Designing a minibinder against a HEAT repeat protein

Our target is a HEAT repeat-containing protein from Rhodospirillales, or possibly one domain of it. The site is a broad, mostly helical surface running from the N-terminal helix across the middle repeats to a helix near the C-terminus. It mixes alanines and aromatic rings with charged side chains.

The target sequence: MNRADIAAALAAFDGKHKDVLESLAARLTPDARLVRQLCDLSGQEDGKLSAAATWLLKRFQEDGLTFSEKQSEALLDLLDHAAHGEAHWETRLHLLQMLPGLTLPESRKAALLRLFKSQGYLGDPNRFVRAWSYNALAALAARFTELRGEVARLLEAGQGDEAAAVRARLRNIVKQAPWARGG

The starting binder, 72 residues long: MSKFKKMTIKEILEYFDKQIEKVEEKFDKELEEMEKSGDQSEAGFNKAEKRFEKEKSKVRLKMIKVLAKRSQ

Predicted structure:
Amino acid sequence: MNRADIAAALAAFDGKHKDVLESLAARLTPDARLVRQLCDLSGQEDGKLSAAATWLLKRFQEDGLTFSEKQSEALLDLLDHAAHGEAHWETRLHLLQMLPGLTLPESRKAALLRLFKSQGYLGDPNRFVRAWSYNALAALAARFTELRGEVARLLEAGQGDEAAAVRARLRNIVKQAPWARGG
Amino acid sequence: MSKFKKMTIKEILEYFDKQIEKVEEKFDKELEEMEKSGDQSEAGFNKAEKRFEKEKSKVRLKMIKVLAKRSQ
């Protein structure tokens, strides 16, 4: 996928954000201003534009972008925002997929645990949101070892999920996290 | 491509949502078959997931190109 295709697609969604699209098309690696603008789009718009903006942020991370502590905090705020209102499920999915690569400050430990257990994440009707919510909980417990007992219990309870995609991801998580294997 | 000329933006988005759903359902079926056959290997899952993500990306890229033709 080339820069011109990305810029044209985002312009088709919203002409009033043309400067963001031109900045993307002009750069191989996004700068802090572009990341901030995409975060703003993700927070101000629910639906397909928010999903597209978070998809781009995820793609930049996959292509080697490391988010700063400040950018990580903005993305964690978006995770909280996306759990409420009419946010598109793909917005939640993309943010969950980015989460393991974020800086996770201890001050957010308890709030993130509550958030991922919530209706917008583990309670989500979409199986991919649930599957990646378990992945996010595992990442949280890898960072904050005192959560491992509770997270292991949640992972075990998830093995009964109706969706094969959830069950398969949980088996993969448990294989990669020795502390999550029950005894 | 020519069928998209007659569709609204909303209809185009809904069309590609349905294409994504088909890719997701195919992935679900693949994982169910692997589970029934006793194939729970990490390598098998990773390979199936990689194919799934690649197919989803192809659908999204096609959607982007279609939408780009509708804009100036």

Every structure and binding outcome here comes from a model, and none from a measurement. The binder meets the target with its second and third helices and the loop between them. Each mutant carries one substitution in the binder and is compared with the baseline, the best design up to that point.

1. We begin with E35H, which is predicted to be very harmful. In the baseline, E35 on the binder's second helix forms salt bridges with target R167 and R171. Histidine is shorter and has no negative charge to offer them. The binder adopts a different pose, with H35 against target L93 and W132 and making a backbone hydrogen bond with target K58. The likely lesson is that the glutamate helps hold the binder in register.

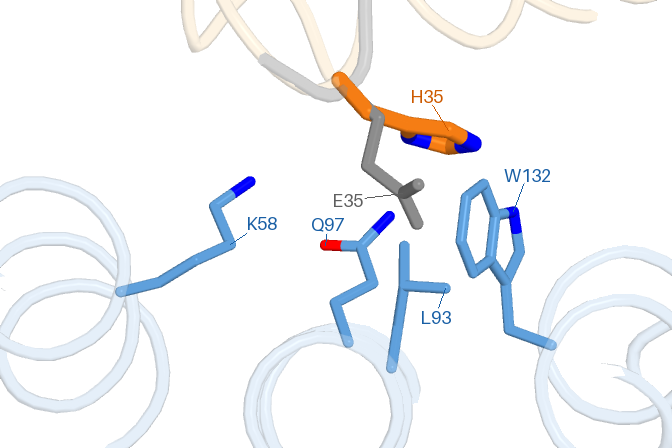
E35H near target K58, L93, Q97 and W132, with the old binder overlaid on the new pose, the old side chain gray, the new one orange and target residues blue. In every panel, a dashed line is a polar contact in that particular model; the text follows the consensus of the predictions, so the two can differ.

2. L13D, earlier in the same helix, is predicted to be harmful. The leucine rests against target F13 and K48. Aspartate keeps touching K48 and adds a salt bridge to it, but it gives up F13 and lands near the like charge of target D14. The pose shifts as well. Apparently the new ion pair does not make up for the lost hydrophobic contact.

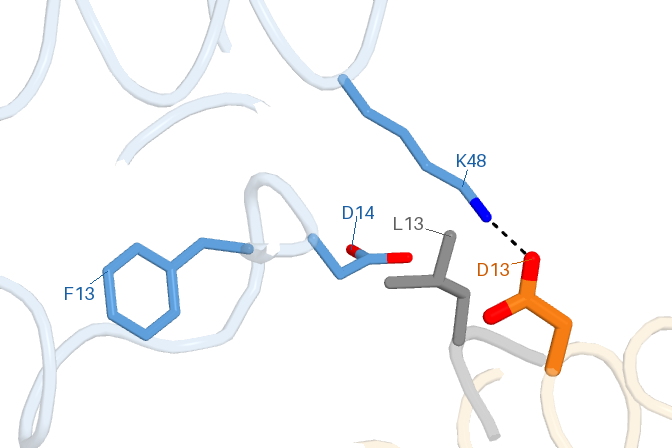
L13D with target F13, D14 and K48.

3. For L31V, the prediction is a very harmful change. L31, also in the second helix, lies across target A164, A165 and A168, whereas valine reaches only A164. The binder shifts, and its Q40 loses a backbone hydrogen bond to target K175. Alanines barely project from a helix, so covering them probably takes the longer reach of leucine.

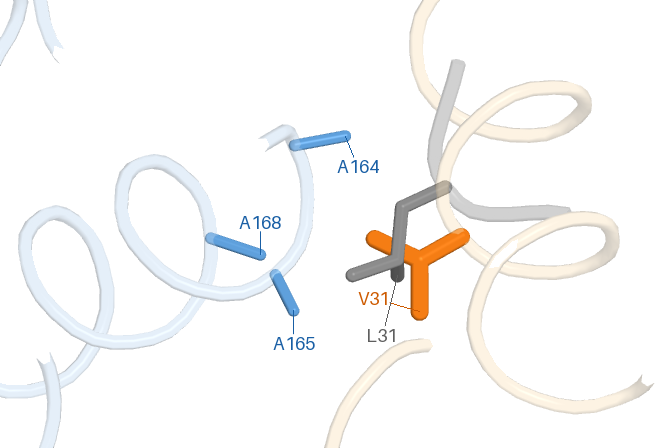
L31V with target A164, A165 and A168.

4. Next door, E32W is also predicted to be very harmful. The glutamate only grazes target A164, yet with tryptophan in its place the model cannot settle on a reliable pose. The old contact does little to explain this, although a bulky ring might crowd the edge of the interface.

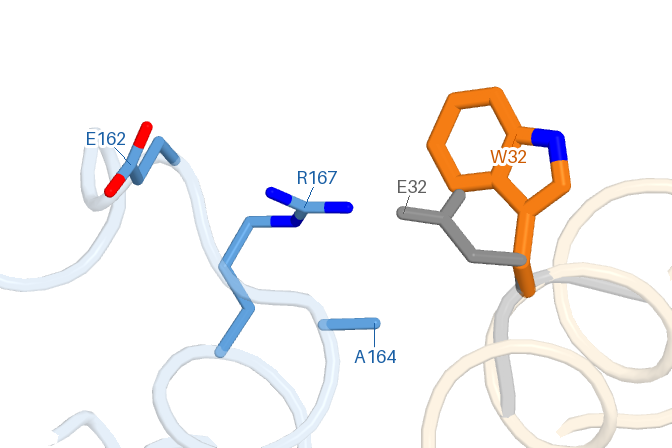
E32W overlaid on the earlier design's pose, with target E162, A164 and R167.

5. We move to the third helix with L61E, predicted to be strongly harmful. Leucine touches target M1, while glutamate forms a salt bridge with target R59 instead. The pose shifts, binder L13 loses target K48, and binder L31 loses target A164 and A168. The new charge pair seems a poor trade for nonpolar contacts across the interface.

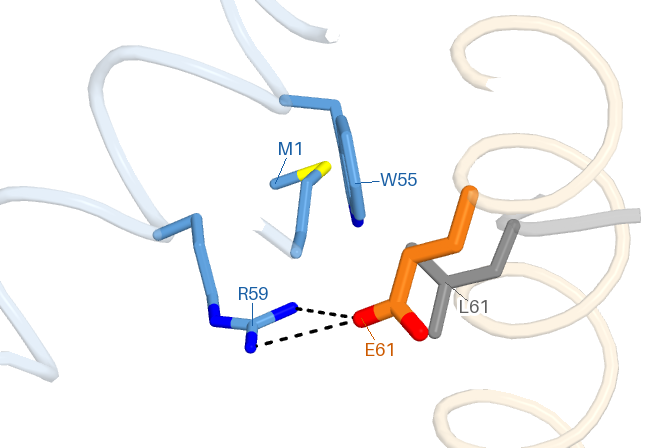
L61E with target M1, W55 and R59.

6. I64M keeps a hydrophobic side chain, yet is predicted to be very harmful. Isoleucine, in the third helix, nestles among target D5, A9 and W55, and methionine retains only A9. Farther off, binder L13 loses target F13 and binder L31 loses target A168. This spot appears to suit a compact, branched shape better than a long, flexible one.

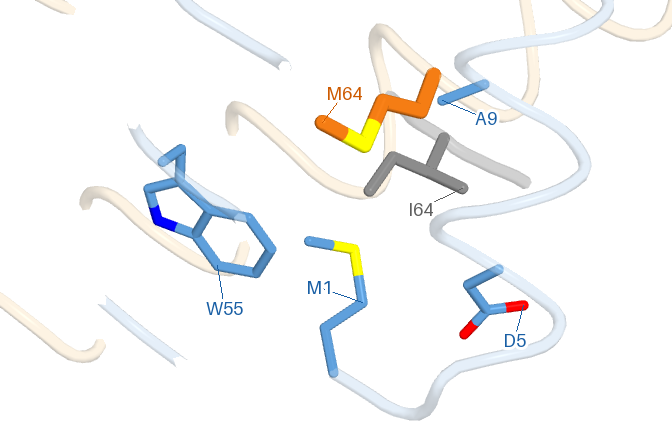
I64M with target M1, D5, A9 and W55.

7. One turn along, L67F is predicted to be highly harmful too. The leucine leans on target F13. We might expect a phenylalanine to pair well with that ring, but it makes no consistent contact with the target, and binder L31 again loses target A168. Presumably the larger, flatter side chain cannot sit where leucine does.

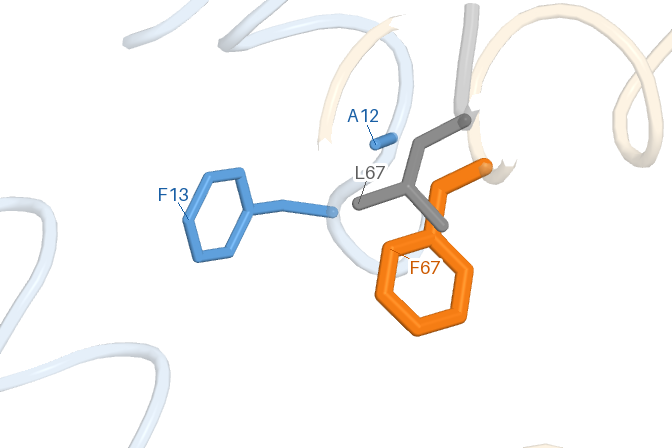
L67F with target A12 and F13.

8. Q40F, in the loop between the second and third helices, is predicted to be very harmful. Glutamine lies against target R171 and makes a backbone hydrogen bond with target K175. Phenylalanine touches target A168 and R171, but that bond goes. The pose shifts, and at the far end binder L61 and I64 lose target M1 and A9, respectively. In this baseline, the cost may lie in that movement more than in the ring itself.

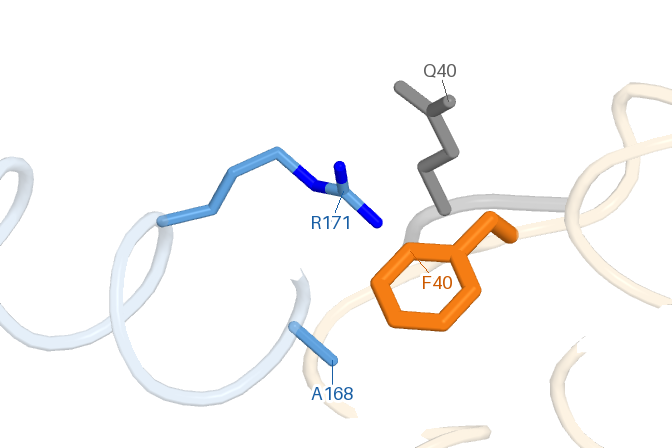
Q40F with target A168 and R171, the old binder overlaid on the new pose.

9. With L61S, we again have a substitution predicted to be very harmful. Serine hardly reaches target M1, which the leucine touched directly. Binder E24 and D28 gain backbone hydrogen bonds, but binder R60 loses target W55, binder L31 loses target A168, and binder Q40 loses its bond to target K175. Since glutamate also fares badly here, the position seems to need a sizeable nonpolar side chain.

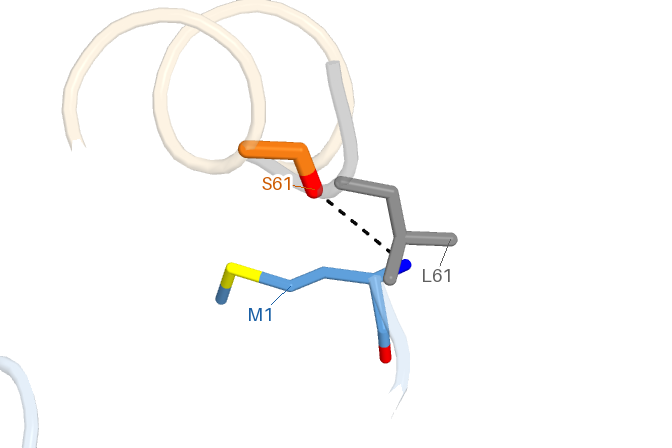
L61S with target M1.

10. S57D is predicted to be helpful. The serine, in the third helix, has no lasting contact with the target. The aspartate's only clear new relationship is proximity to target E62, a like charge, so the contacts do not explain the gain. An acid might benefit from the positive residues in that region, but that is an inference. This mutant becomes the baseline.

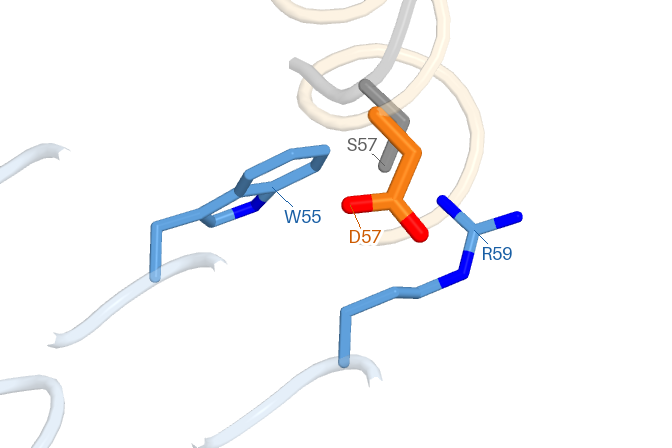
S57D with target W55 and R59.

11. Q40F, now on top of S57D, is predicted to be very harmful. The baseline's glutamine still contacts target R171 and hydrogen-bonds with target K175, but the mutant yields no trustworthy pose. We therefore have no new contacts to interpret, and can say only that this baseline does not seem to accommodate the change either.

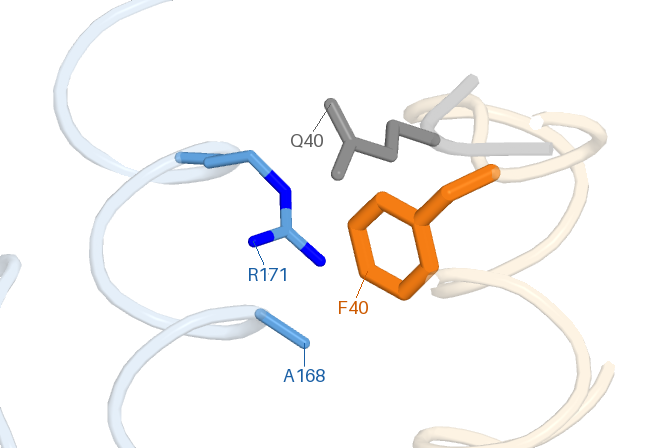
Q40F overlaid on the earlier design's pose, with target A168 and R171.

12. The model predicts E35W to be very harmful. The salt bridges to target R167 and R171 disappear, and the binder takes a different pose, with the tryptophan against target L93, F128 and W132. Those look like good partners for an aromatic ring, but reaching them means abandoning the baseline arrangement. Histidine behaves much the same way, which strengthens the case for an acid here.

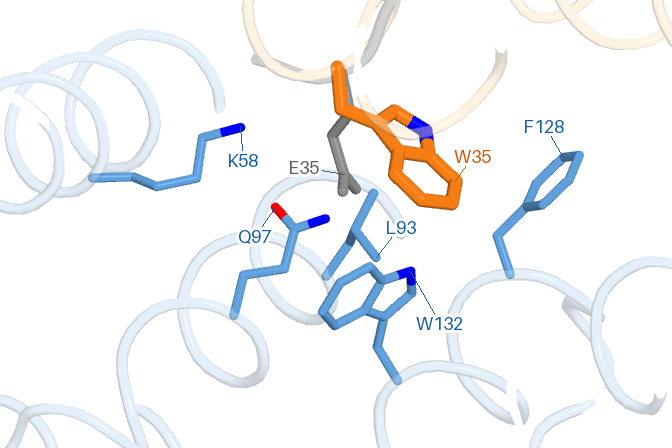
E35W with target K58, L93, Q97, F128 and W132, the old binder overlaid on the new pose.

13. R60W, in the third helix, is predicted to be helpful. Arginine lies against target W55 and forms a salt bridge with target E90. Tryptophan gives up that bridge, keeps W55, and spreads onto target K48, A51, A52 and H94. Meanwhile, binder D57 gains a salt bridge with target K58, and binder M63 meets target K48. The broad ring probably fills a largely nonpolar hollow that arginine left partly open. Our baseline now carries S57D and R60W.

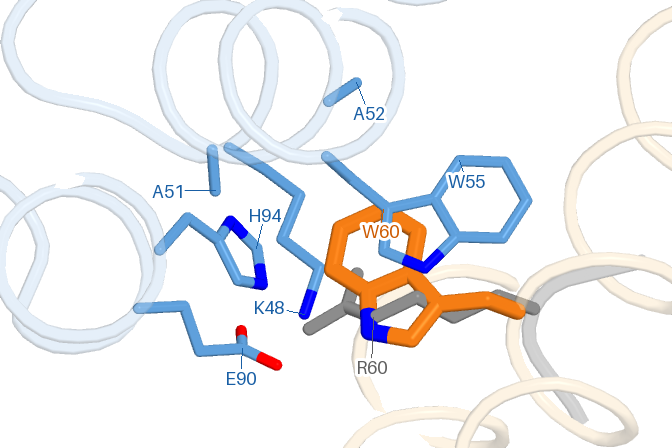
R60W with target K48, A51, A52, W55, E90 and H94.

14. Back in the second helix, E24M is predicted to be harmful. Glutamate touches target F128, and methionine keeps that contact while adding target W89 and R127. Binder I20 also reaches target W89, and binder W60 hydrogen-bonds to target E90. These gains do not account for the outcome. One possibility is that the negative charge is useful near target R127.

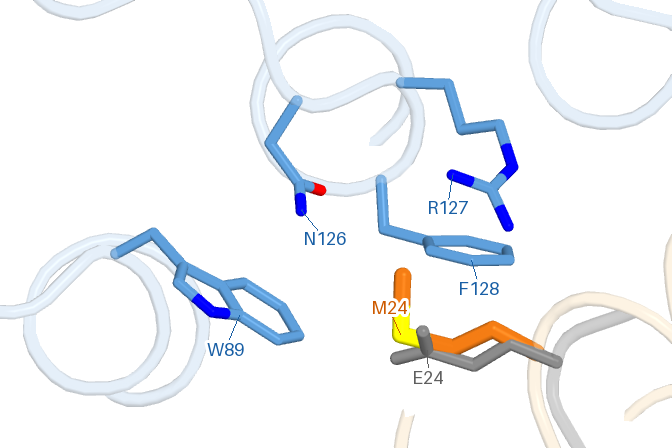
E24M with target W89, N126, R127 and F128.

15. Q40F, made on the baseline containing W60, is predicted to be harmless, with no real gain or loss. The glutamine's backbone hydrogen bond to target K175 goes, but the ring settles against target A168, R171, N172 and K175. Perhaps W60 steadies the binder enough to tolerate a substitution that earlier baselines could not. With nothing gained, we keep Q40.

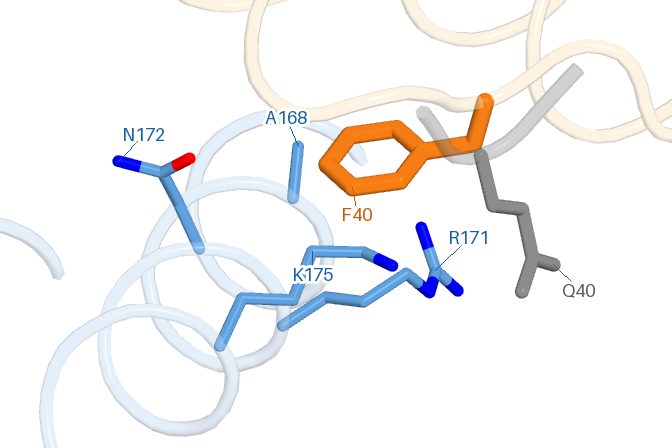
Q40F with target A168, R171, N172 and K175.

16. E49D, in the third helix, is predicted to be harmless, leaving things about as they were. Glutamate forms a salt bridge with target R169, and the shorter aspartate does the same. The charge seems to matter more than the exact length, perhaps because arginine is flexible enough to adjust. The baseline keeps E49.

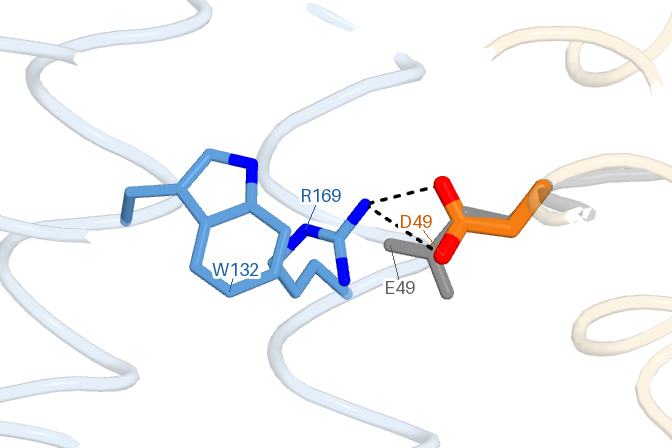
E49D with target W132 and R169.

The best design overall is the starting binder with S57D and R60W. Its predicted binding is far better than at the start, and the model is confident in the interface. In this complex, binder D57 forms salt bridges with target K58 and R59 and a hydrogen bond with target W55, although it remains near target E62.

The final sequence: MSKFKKMTIKEILEYFDKQIEKVEEKFDKELEEMEKSGDQSEAGFNKAEKRFEKEKDKVWLKMIKVLAKRSQ

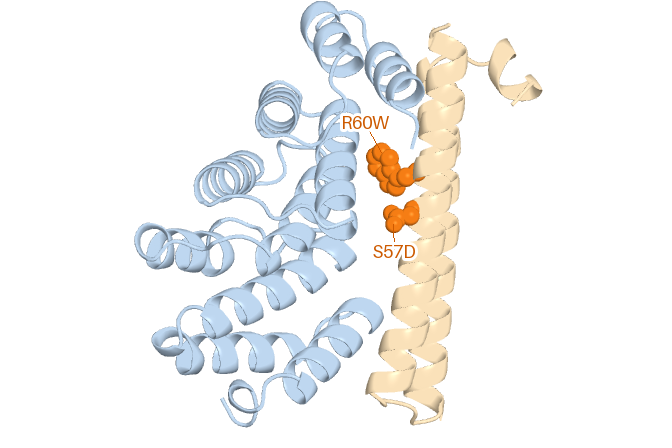
The whole final complex, with the target pale blue, the binder pale orange, and the S57D and R60W side chains as orange spheres.

So what does this target want from a binder? At one end, the predictions favor nonpolar side chains of well-matched shape: tryptophan at binder position 60, between target A51, A52, W55 and H94; leucines at 13 and 67, against target F13; leucine at 61, against target M1; and isoleucine at 64, against target A9 and W55. At the other end, they favor leucine at 31, across target A164, A165 and A168. Binder F27 and F52 touch target F128, and binder F45 lies along target A168, R169 and N172, but these positions are untested.

Around this packing, the predictions favor acids facing the target's positive charges: aspartate at 57 for K58 and R59, glutamate at 35 for R167 and R171, and either acid at 49 for R169. Glutamate is also preferred to methionine at 24, and glutamine is the safer choice at 40, where tolerance for phenylalanine depends on the rest of the binder.

The predictions argue against polar replacements at 13 and 61, a shorter side chain at 31, methionine at 64, and rings at 32, 35 and 67. Above all, they favor new contacts that preserve the existing pose, since no mutant that moves the binder comes out ahead.